The target is an NPCBM/NEW2 domain-containing protein from Actinomycetes.

Target sequence: MHAESYVDIYLGGRCTSFTAEIGVDDEVGPSGSVEFEVSADGVSRYVSPTLTGDDDAVPIAVDVAGAKVLRLKVAVGANGNAHDHADWAAATVHCGS

Starting antibody Fv, with heavy (H:) and light (L:) chains each numbered sequentially: VH: EVQLQQSGAELVKPGASVKLSCTASGFTFSKRKTHWVKQRPEQGLEWIGRINSKYGYTKYDPKFQGKATITADTSSNSAYLQLSSLTSEDTAVYYCSRFDRETRYDYWGQGTLVTVSA VL: DIQMTQSPSSLSASLGGKVTITCKASQDSNLIVAWYQHKPGKGPRLLIHYATFSAPGIPSRFSGSGSGRDYSFSISNLEPEDIATYYCLQKPTGLTFGGGTKLEIK

The predicted pose of the binder on its target:
């Protein structure tokens, strides 16, 4: 089964950046394939290369200034449920007052 | 408490090999790769390579291909750095490191001094 | 293949003063810089990650700034414990260190 999954996070226009260490758990190994996407108010702001469990974690910092809704999306390739091992480690929205 | 404990100092002769160890305690091993870093006197830090602790897949800086071999043993929570065909250029302090993606903490061992002397 | 050019290679400053260290990436790749402190006999210590955010437990006198290719790191209110070598680092595919800056305090 190959699927996309996503989480929507309400920002209310109060945040400026989103940071994370994106990756795939080492236990999946090199055969899993995952792509990460960050969208703000329906507009894509970041798309990762295809990552596997043997790739190093990728630190990202994405500009989300003014956005009301942030979408974190994971898509998996033909290898089934690799998205269950996709990881938005240390995911943080940075918001000011 | 999370710690990376490295093996003790080594005094070795040119042409020999040495194997250094790095043992983790106090955290879950499976989500992090172990890196090795070299620091020569009066030189900066140089990345040697890293290992995926579960599957044993490695990646090396091209400068260390053929010089360094990184292995791991998950049953003992340990990673190893083997250095072959030692020369005076290999005299350095060697650090192991693990970066915890979930907590944003990184962990470094205390360093192991390798001295290559005739 | 990204290189990090760090300046200066050494610095001397007075207690209570401020120093600034720069790091320039060879390409604008949206790569994020971290800053480390290294003292002899100890492993490197993370000070700043994601270019501008303090690591847990790090005093506010350590700060980072920059984006794109150009990054800066500053220490204010210098204390004797700040004598160390400082490094910038990127880690997209491995660890890419800057050349280091040795800080001395007069």
């Amino acid at each position: 089964m190959h699927a996309e999954s996503y989480v929507d996070i309400y920002l209310g226009g109060r945040c400026t950046s989103f940071t994370a260490e994106i990756g795939v758990d080492d236990e999946v190994g090199p055969s899993g394939s995952v792509e990460f996407e960050v969208s703000a108010d329906g507009v894509s702001r970041y798309v990762s290369p295809t990552l596997t469990g043997d790739d190093d974690a990728v630190p990202i910092a994405v500009d989300v200034a003014g956005a009301k809704v942030l979408r974190l999306k994971v898509a998996v390739g033909a290898n089934g449920n690799a998205h269950d091992h996709a990881d938005w480690a240390a995911a943080t929205v940075h918001c000011g007052s | 408490e999370v710690q990376l404990q490295q093996s003790g100092a080594e005094l070795v002769k040119p042409g020999a090999s040495v194997k250094l160890s790095c043992t983790a305690s106090g955290f879950t091993f499976s989500k992090r790769k172990t890196h090795w870093v070299k620091q020569r006197p009066e030189q900066g830090l140089e990345w040697i390579g890293r290992i995926n602790s579960k599957y044993g897949y490695t990646k090396y800086d091209p400068k260390f291909q053929g010089k360094a071999t990184i292995t791991a043993d998950t049953s003992s929570n340990s990673a190893y750095l083997q250095l072959s065909s030692l020369t005076s250029e290999d005299t350095a302090v060697y650090y192991c490191s693990r970066f915890d993606r979930e907590t944003r903490y990184d962990y470094w061992g205390q360093g192991t001094l390798v001295t290559v002397s005739a | 293949d990204i290189q990090m050019t760090q300046s200066p290679s050494s610095l001397s400053a007075s207690l209570g003063g401020k120093v600034t260290i720069t790091c320039k990436a060879s390409q604008d790749s949206n790569l994020i810089v971290a800053w480390y402190q290294h003292k002899p006999g100890k492993g490197p210590r993370l000070l700043i990650h994601y270019a501008t955010f303090s690591a847990p437990g790090i005093p506010s006198r350590f700060s980072g700034s920059g984006s794109g290719r150009d990054y800066s790191f500053s220490i204010s209110n210098l204390e004797p414990e700040d004598i160390a070598t400082y490094y910038c680092l990127q880690k997209p595919t491995g660890l890419t260190f800057g050349g280091g800056t040795k800080l001395e305090i007069k």

All structures and binding outcomes here are computed predictions, not measurements.

L:Ile32, in CDR-L1, rests against the target's Ala61. How does L:I32L alter the interaction? The predicted interaction is greatly diminished, and the variant cannot be placed reliably on the target. Leucine is as large as isoleucine but branches farther from the backbone, so shape probably matters here.

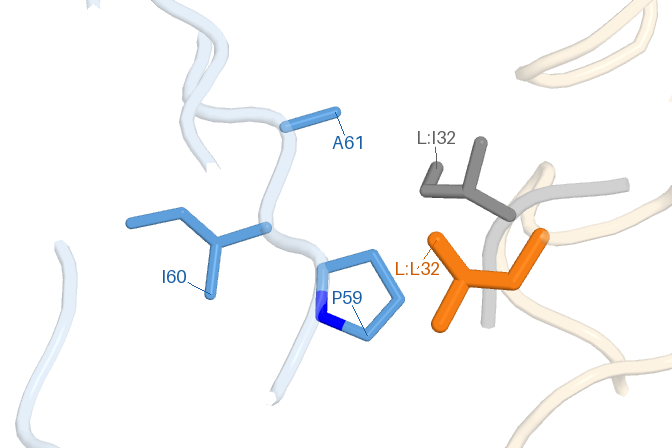
L:I32L beside the target's Pro59, Ile60 and Ala61, with the old side chain gray, the new one orange and target residues blue. These views use one predicted model apiece and draw its polar contacts as dashes; the text counts only contacts that most of the models share.

H:Arg50, in CDR-H2, forms salt bridges with the target's Asp54 and Asp56 and hydrogen-bonds to the Asp54 backbone. Does H:R50L give the target a stronger partner than the running best? No, a far weaker one is predicted, with no dependable binding geometry. Leucine offers neither charge nor a side-chain hydrogen-bond donor, which this acidic loop probably needs.

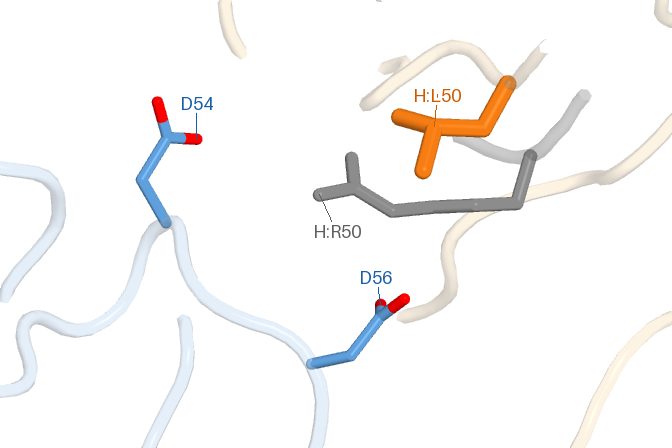
H:R50L with the target's Asp54 and Asp56.

Back at L:Ile32 and its contact with the target's Ala61, does L:I32V favour binding or disfavour it? The model favours it, and this becomes the running best. L:Val32 touches both Pro59 and Ala61 of the target. Valine keeps isoleucine's branch near the backbone but is shorter, which may let it sit closer against this strand.

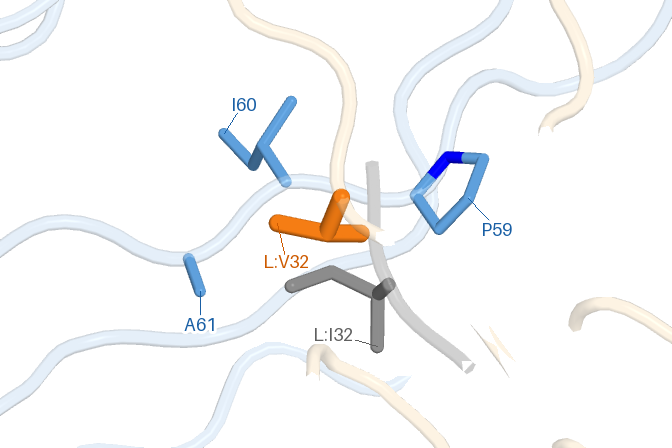
L:I32V with the target's Pro59, Ile60 and Ala61.

L:Phe53, in CDR-L2, lies against the target's Thr19 and His94. What should L:F53K do to the strength of binding? It is expected to weaken it severely, and the variant's position is uncertain. A flexible, charged lysine is probably a poor substitute for a flat ring covering these strand residues.

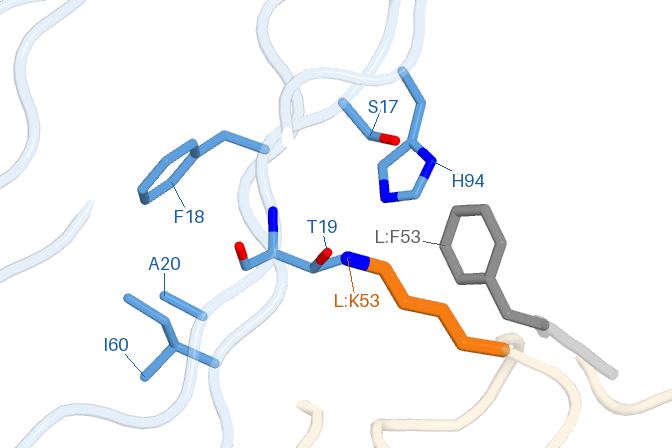
L:F53K laid onto the earlier design's pose, near the target's Thr19 and His94.

L:Asn30, in CDR-L1, touches the target's Tyr46, while L:Pro92, in CDR-L3, has no lasting target contact. How does L:N30Q+L:P92Y change the interaction? The computed interaction is much diminished, and no trustworthy complex emerges. Trading a rigid proline for a bulky tyrosine could reshape CDR-L3, but this round cannot separate the mutations.

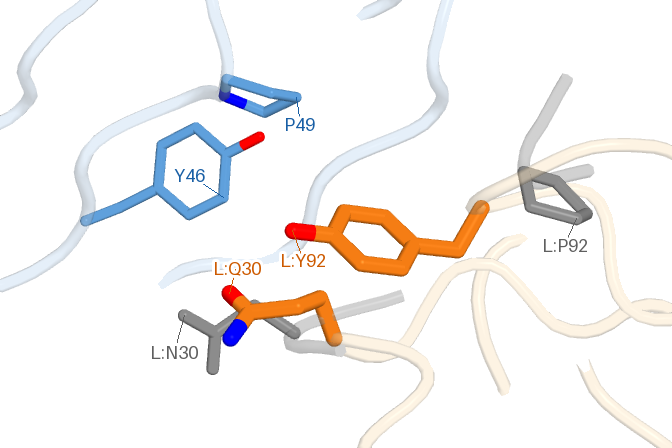
L:N30Q+L:P92Y laid onto the earlier design's pose, with the target's Tyr46 and Pro49.

L:Tyr50, in CDR-L2, covers the target's Thr19, Ala20, Glu21, Pro59 and Ile60 and hydrogen-bonds to Glu21. L:Thr93, in CDR-L3, only grazes the target's Asp56. Does L:Y50N+L:T93Y make a stronger partner? No, the prediction is a much weaker one that cannot be positioned with confidence. Asparagine is probably too small to span both strands as the ring does, though the added tyrosine may also contribute.

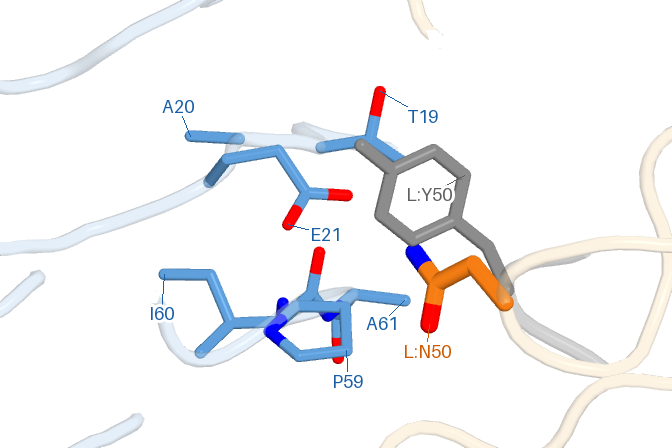
L:Y50N laid onto the earlier design's pose, with the target's Thr19, Ala20, Glu21, Pro59 and Ile60.

L:Lys91, in CDR-L3, leans on the target's Pro59, and its neighbour L:Pro92 makes no regular contact. Is binding favoured or disfavoured by L:K91R+L:P92Y? It is heavily disfavoured in the model, which finds no convincing arrangement. Arginine keeps the charge but has a broader tip that may fit poorly. L:P92Y now appears in two large predicted losses, making it a suspect, though it is not tested alone.

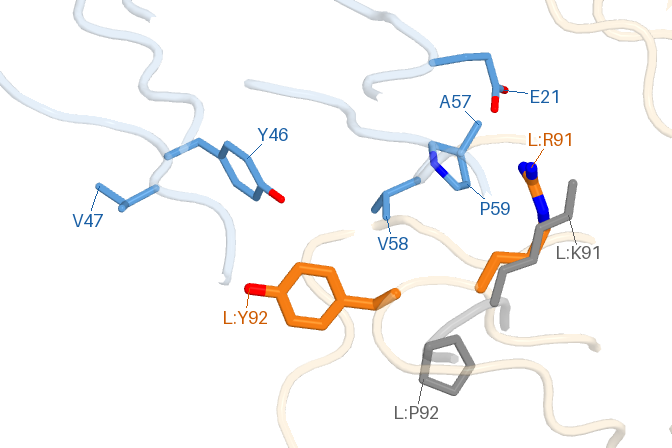
L:K91R+L:P92Y laid onto the earlier design's pose, near the target's Val58 and Pro59.

H:Thr58, in CDR-H2, brushes the target's Asp54, while L:Tyr50 spans the Thr19 and Pro59 strands and bonds to Glu21. What would you expect from H:T58N+L:Y50S? Predicted binding weakens sharply. H:Asn58 has no consistent contact, and L:Ser50 only skims the target's Thr19, Ile60 and Ala61. Elsewhere, H:Asn52 loses its hydrogen bond to the target's Asp26, while H:Lys33, H:Tyr55 and H:Arg104 gain contacts. Losing the tyrosine's coverage and its Glu21 bond is the likeliest cause, although the mutations come together.

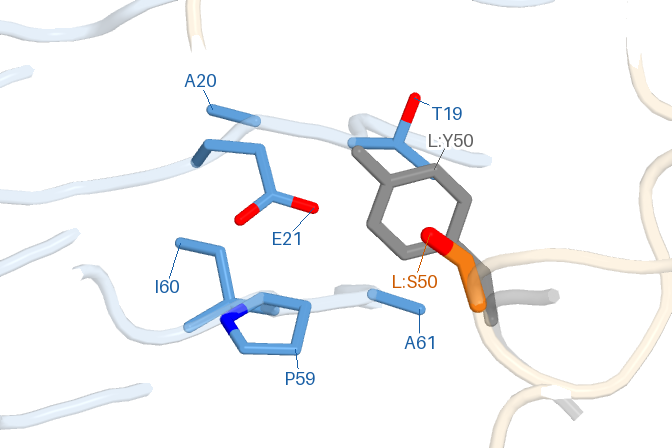
L:Y50S with the target's Thr19, Glu21, Pro59, Ile60 and Ala61.

L:Asn30 meets the target's Tyr46, and L:Ala51, in CDR-L2, has no persistent contact. How does L:N30Q+L:A51T alter the interaction? The predicted interaction is greatly enhanced, and both mutations join L:I32V in the running best. L:Gln30 still meets Tyr46, L:Thr51 makes no lasting contact, and L:Val32 now also touches the target's Ile60. The longer glutamine or the bulkier threonine may help seat the light-chain loops, but these small contact changes hardly explain so large a gain, and neither mutation can take sole credit. The result does add to the suspicion that L:P92Y drove the earlier loss with L:N30Q.

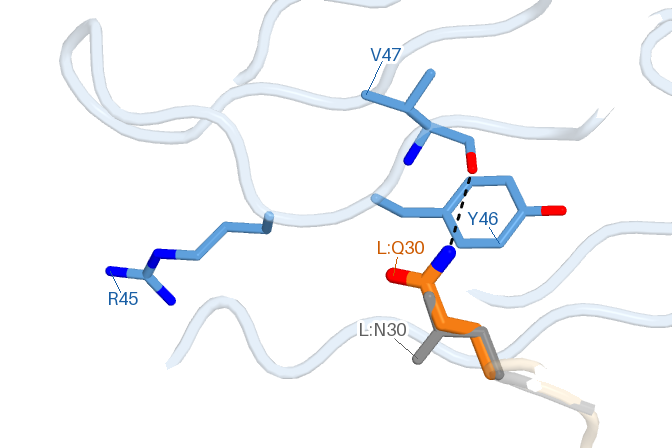
L:N30Q with the target's Arg45, Tyr46 and Val47.

L:Tyr50 now contacts the target's Thr19, Pro59 and Ile60 and still hydrogen-bonds to Glu21, while L:Gly94, in CDR-L3, is in faint contact with the target's Asp56. Does L:Y50F+L:G94D give a stronger partner than the running best? No, a far weaker one, by prediction. L:Phe50 keeps the ring contacts but loses the hydrogen bond, L:Asp94 has no stable contact, and L:Pro92 comes to touch the target's Pro59. The missing hydroxyl could be responsible, as could a new negative charge near an acidic loop.

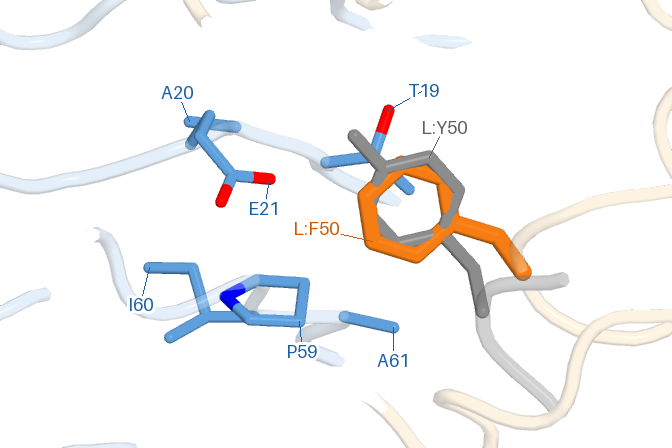
L:Y50F with the target's Thr19, Glu21, Pro59 and Ile60.

H:Tyr57, in CDR-H2, lies against the target's Pro30 and Asp54, and L:Phe53 against its Thr19 and His94. Does H:Y57M+L:F53S favour binding or disfavour it? The calculation disfavours it. H:Met57 keeps both contacts, whereas L:Ser53 no longer holds on to the target. H:Arg50 loses its salt bridge to the target's Asp56, although H:Lys33, H:His35 and H:Asn52 gain contacts along that loop. Removing the phenylalanine ring plausibly hurts, in line with L:F53K, but the methionine may share the cost.

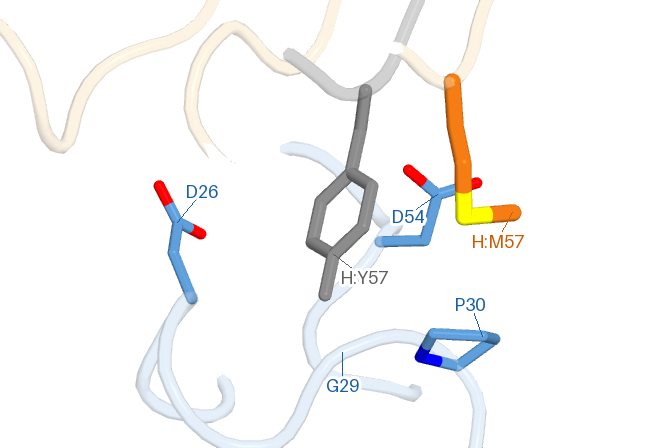
H:Y57M with the target's Pro30 and Asp54.

H:Arg104, in CDR-H3, touches the target's Ala90, and L:Val32 nestles against its Pro59, Ile60 and Ala61. What is H:R104H+L:V32Y likely to do to binding? It is predicted to weaken it greatly, leaving the complex poorly defined. Tyrosine probably crowds a site where even leucine is unwelcome. Histidine also gives up arginine's reach and most of its charge, so either mutation could matter.

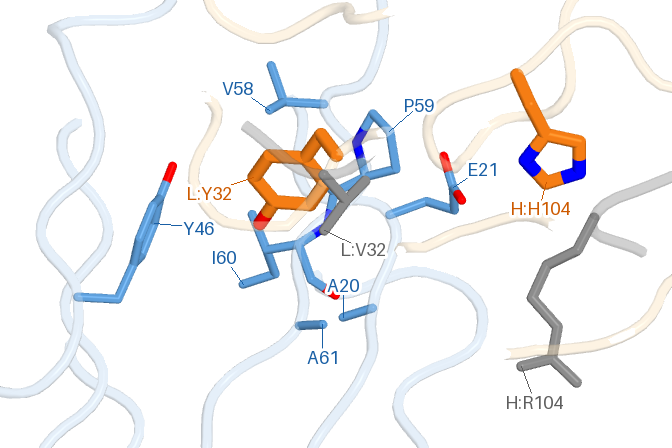
H:R104H+L:V32Y laid onto the earlier design's pose, with the target's Glu21, Pro59, Ile60 and Ala61.

H:His35, in CDR-H1, only just reaches the target's Asp56. How does H:H35Y alter the interaction? It leaves the predicted interaction essentially unaltered, and the running best keeps histidine. H:Tyr35 presses against Asp56 and hydrogen-bonds to it. That aspartate already pairs with H:Arg50, so a further partner may add little.

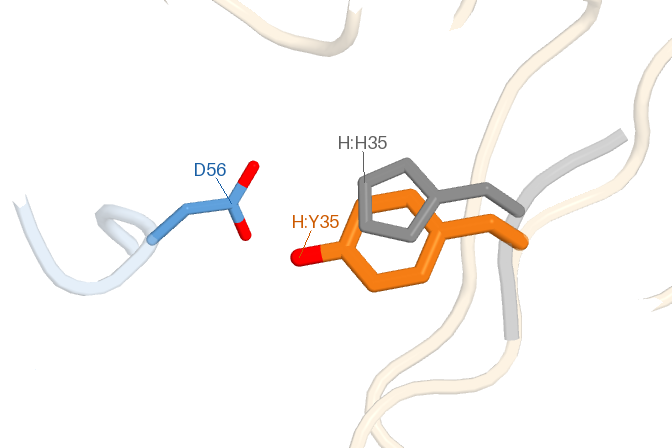
H:H35Y with the target's Asp56.

L:Tyr50 sets its ring against the target's Thr19, Pro59 and Ile60 and its hydroxyl against Glu21. Does L:Y50Q on its own make a stronger partner? No, the modelled partner is weaker. L:Gln50 still touches Thr19 and Pro59 and hydrogen-bonds to the backbone of the target's Ala20 and Ile60, but the Glu21 bond is gone. Those backbone bonds apparently cannot replace the ring and hydroxyl together. This single mutation supports what the paired ones at this position suggest.

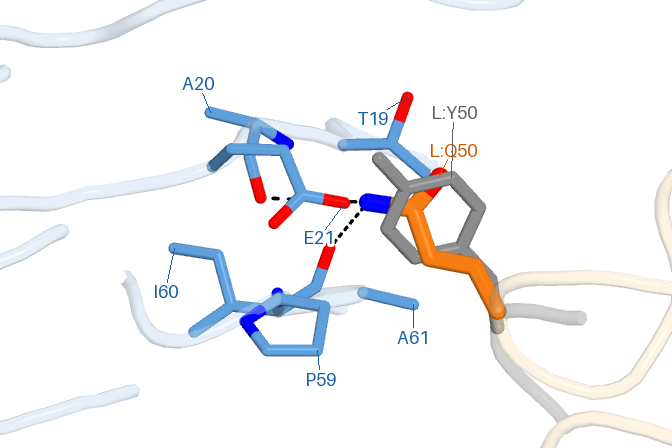
L:Y50Q with the target's Thr19, Ala20, Glu21, Pro59 and Ile60.

H:Arg50 bridges the target's Asp54 and Asp56 and bonds to the Asp54 backbone. Does H:R50K favour binding or disfavour it? It disfavours predicted binding. H:Lys50 keeps the salt bridge to Asp56, and H:His35 gains a hydrogen bond to the same residue, but both links to Asp54 disappear. Charge alone seems insufficient: arginine's broad guanidinium group can engage both aspartates, while lysine's single amine serves only one here.

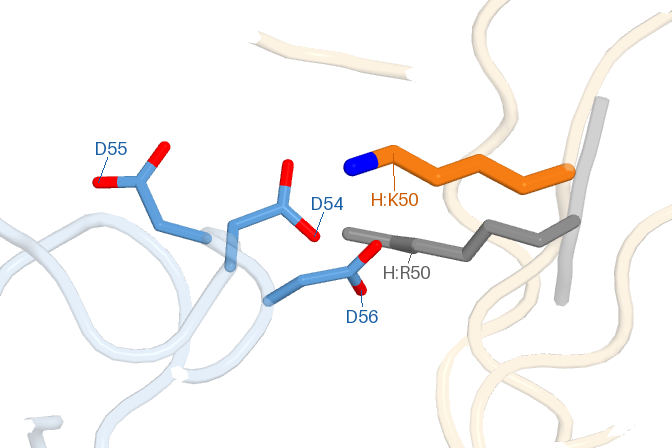
H:R50K with the target's Asp54, Asp55 and Asp56.

H:Arg104 rests on the target's Ala90, and L:Gln30 on its Tyr46. What would you expect H:R104F+L:Q30K to do to binding strength? A steep drop is predicted, and the variant has no reliable placement. Both replacements of H:Arg104 accompany large losses, hinting that a long, positive side chain suits this acidic surface. Each has a companion mutation, however, and a lysine beside Tyr46 could itself be costly.

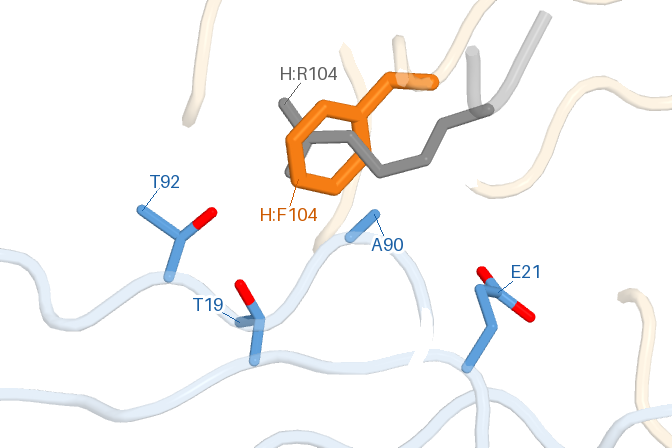
H:R104F laid onto the earlier design's pose, with the target's Thr19, Glu21, Ala90 and Thr92.

The best design overall carries L:N30Q+L:I32V+L:A51T. It is predicted to bind far better than the starting design, with a confidently modelled interface.

Final sequence: VH: EVQLQQSGAELVKPGASVKLSCTASGFTFSKRKTHWVKQRPEQGLEWIGRINSKYGYTKYDPKFQGKATITADTSSNSAYLQLSSLTSEDTAVYYCSRFDRETRYDYWGQGTLVTVSA VL: DIQMTQSPSSLSASLGGKVTITCKASQDSQLVVAWYQHKPGKGPRLLIHYTTFSAPGIPSRFSGSGSGRDYSFSISNLEPEDIATYYCLQKPTGLTFGGGTKLEIK

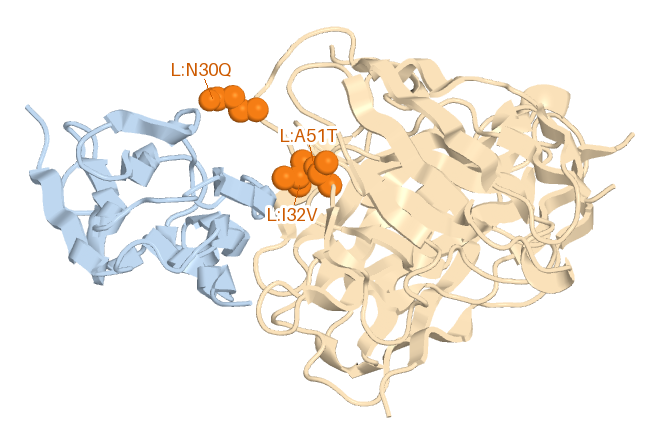
The whole final complex, with the target pale blue, the binder pale orange and the side chains that differ from the start as orange spheres.

For this target, the predictions favour positive charge facing the acidic loop from Asp54 to Asp56. H:Arg50 is preferred there over lysine and, by a wide margin, over leucine. H:Lys33 pairs with the target's Asp26 and Asp56, and H:Lys59 with its Asp55, while H:Asn52, H:Tyr55 and H:Arg101 make further contacts, though none of these is varied. Tyrosine at H:35 brings no predicted gain.

On the target's strands, the predictions favour close-fitting shapes: a small, beta-branched valine at L:32 against Pro59, Ile60 and Ala61, a tyrosine at L:50 to cover Thr19, Pro59 and Ile60 and bond to Glu21, and a phenylalanine at L:53 over Thr19 and His94. L:Gln30, beside the target's Tyr46, and L:Thr51 are favoured as a pair.

The predictions argue against leucine at L:32, glutamine at L:50 and lysine at L:53. With less certainty, since the evidence comes from paired mutations, they also discourage tyrosine at L:32, other replacements for L:Tyr50, bulkier or acidic residues in CDR-L3, and giving up H:Arg104.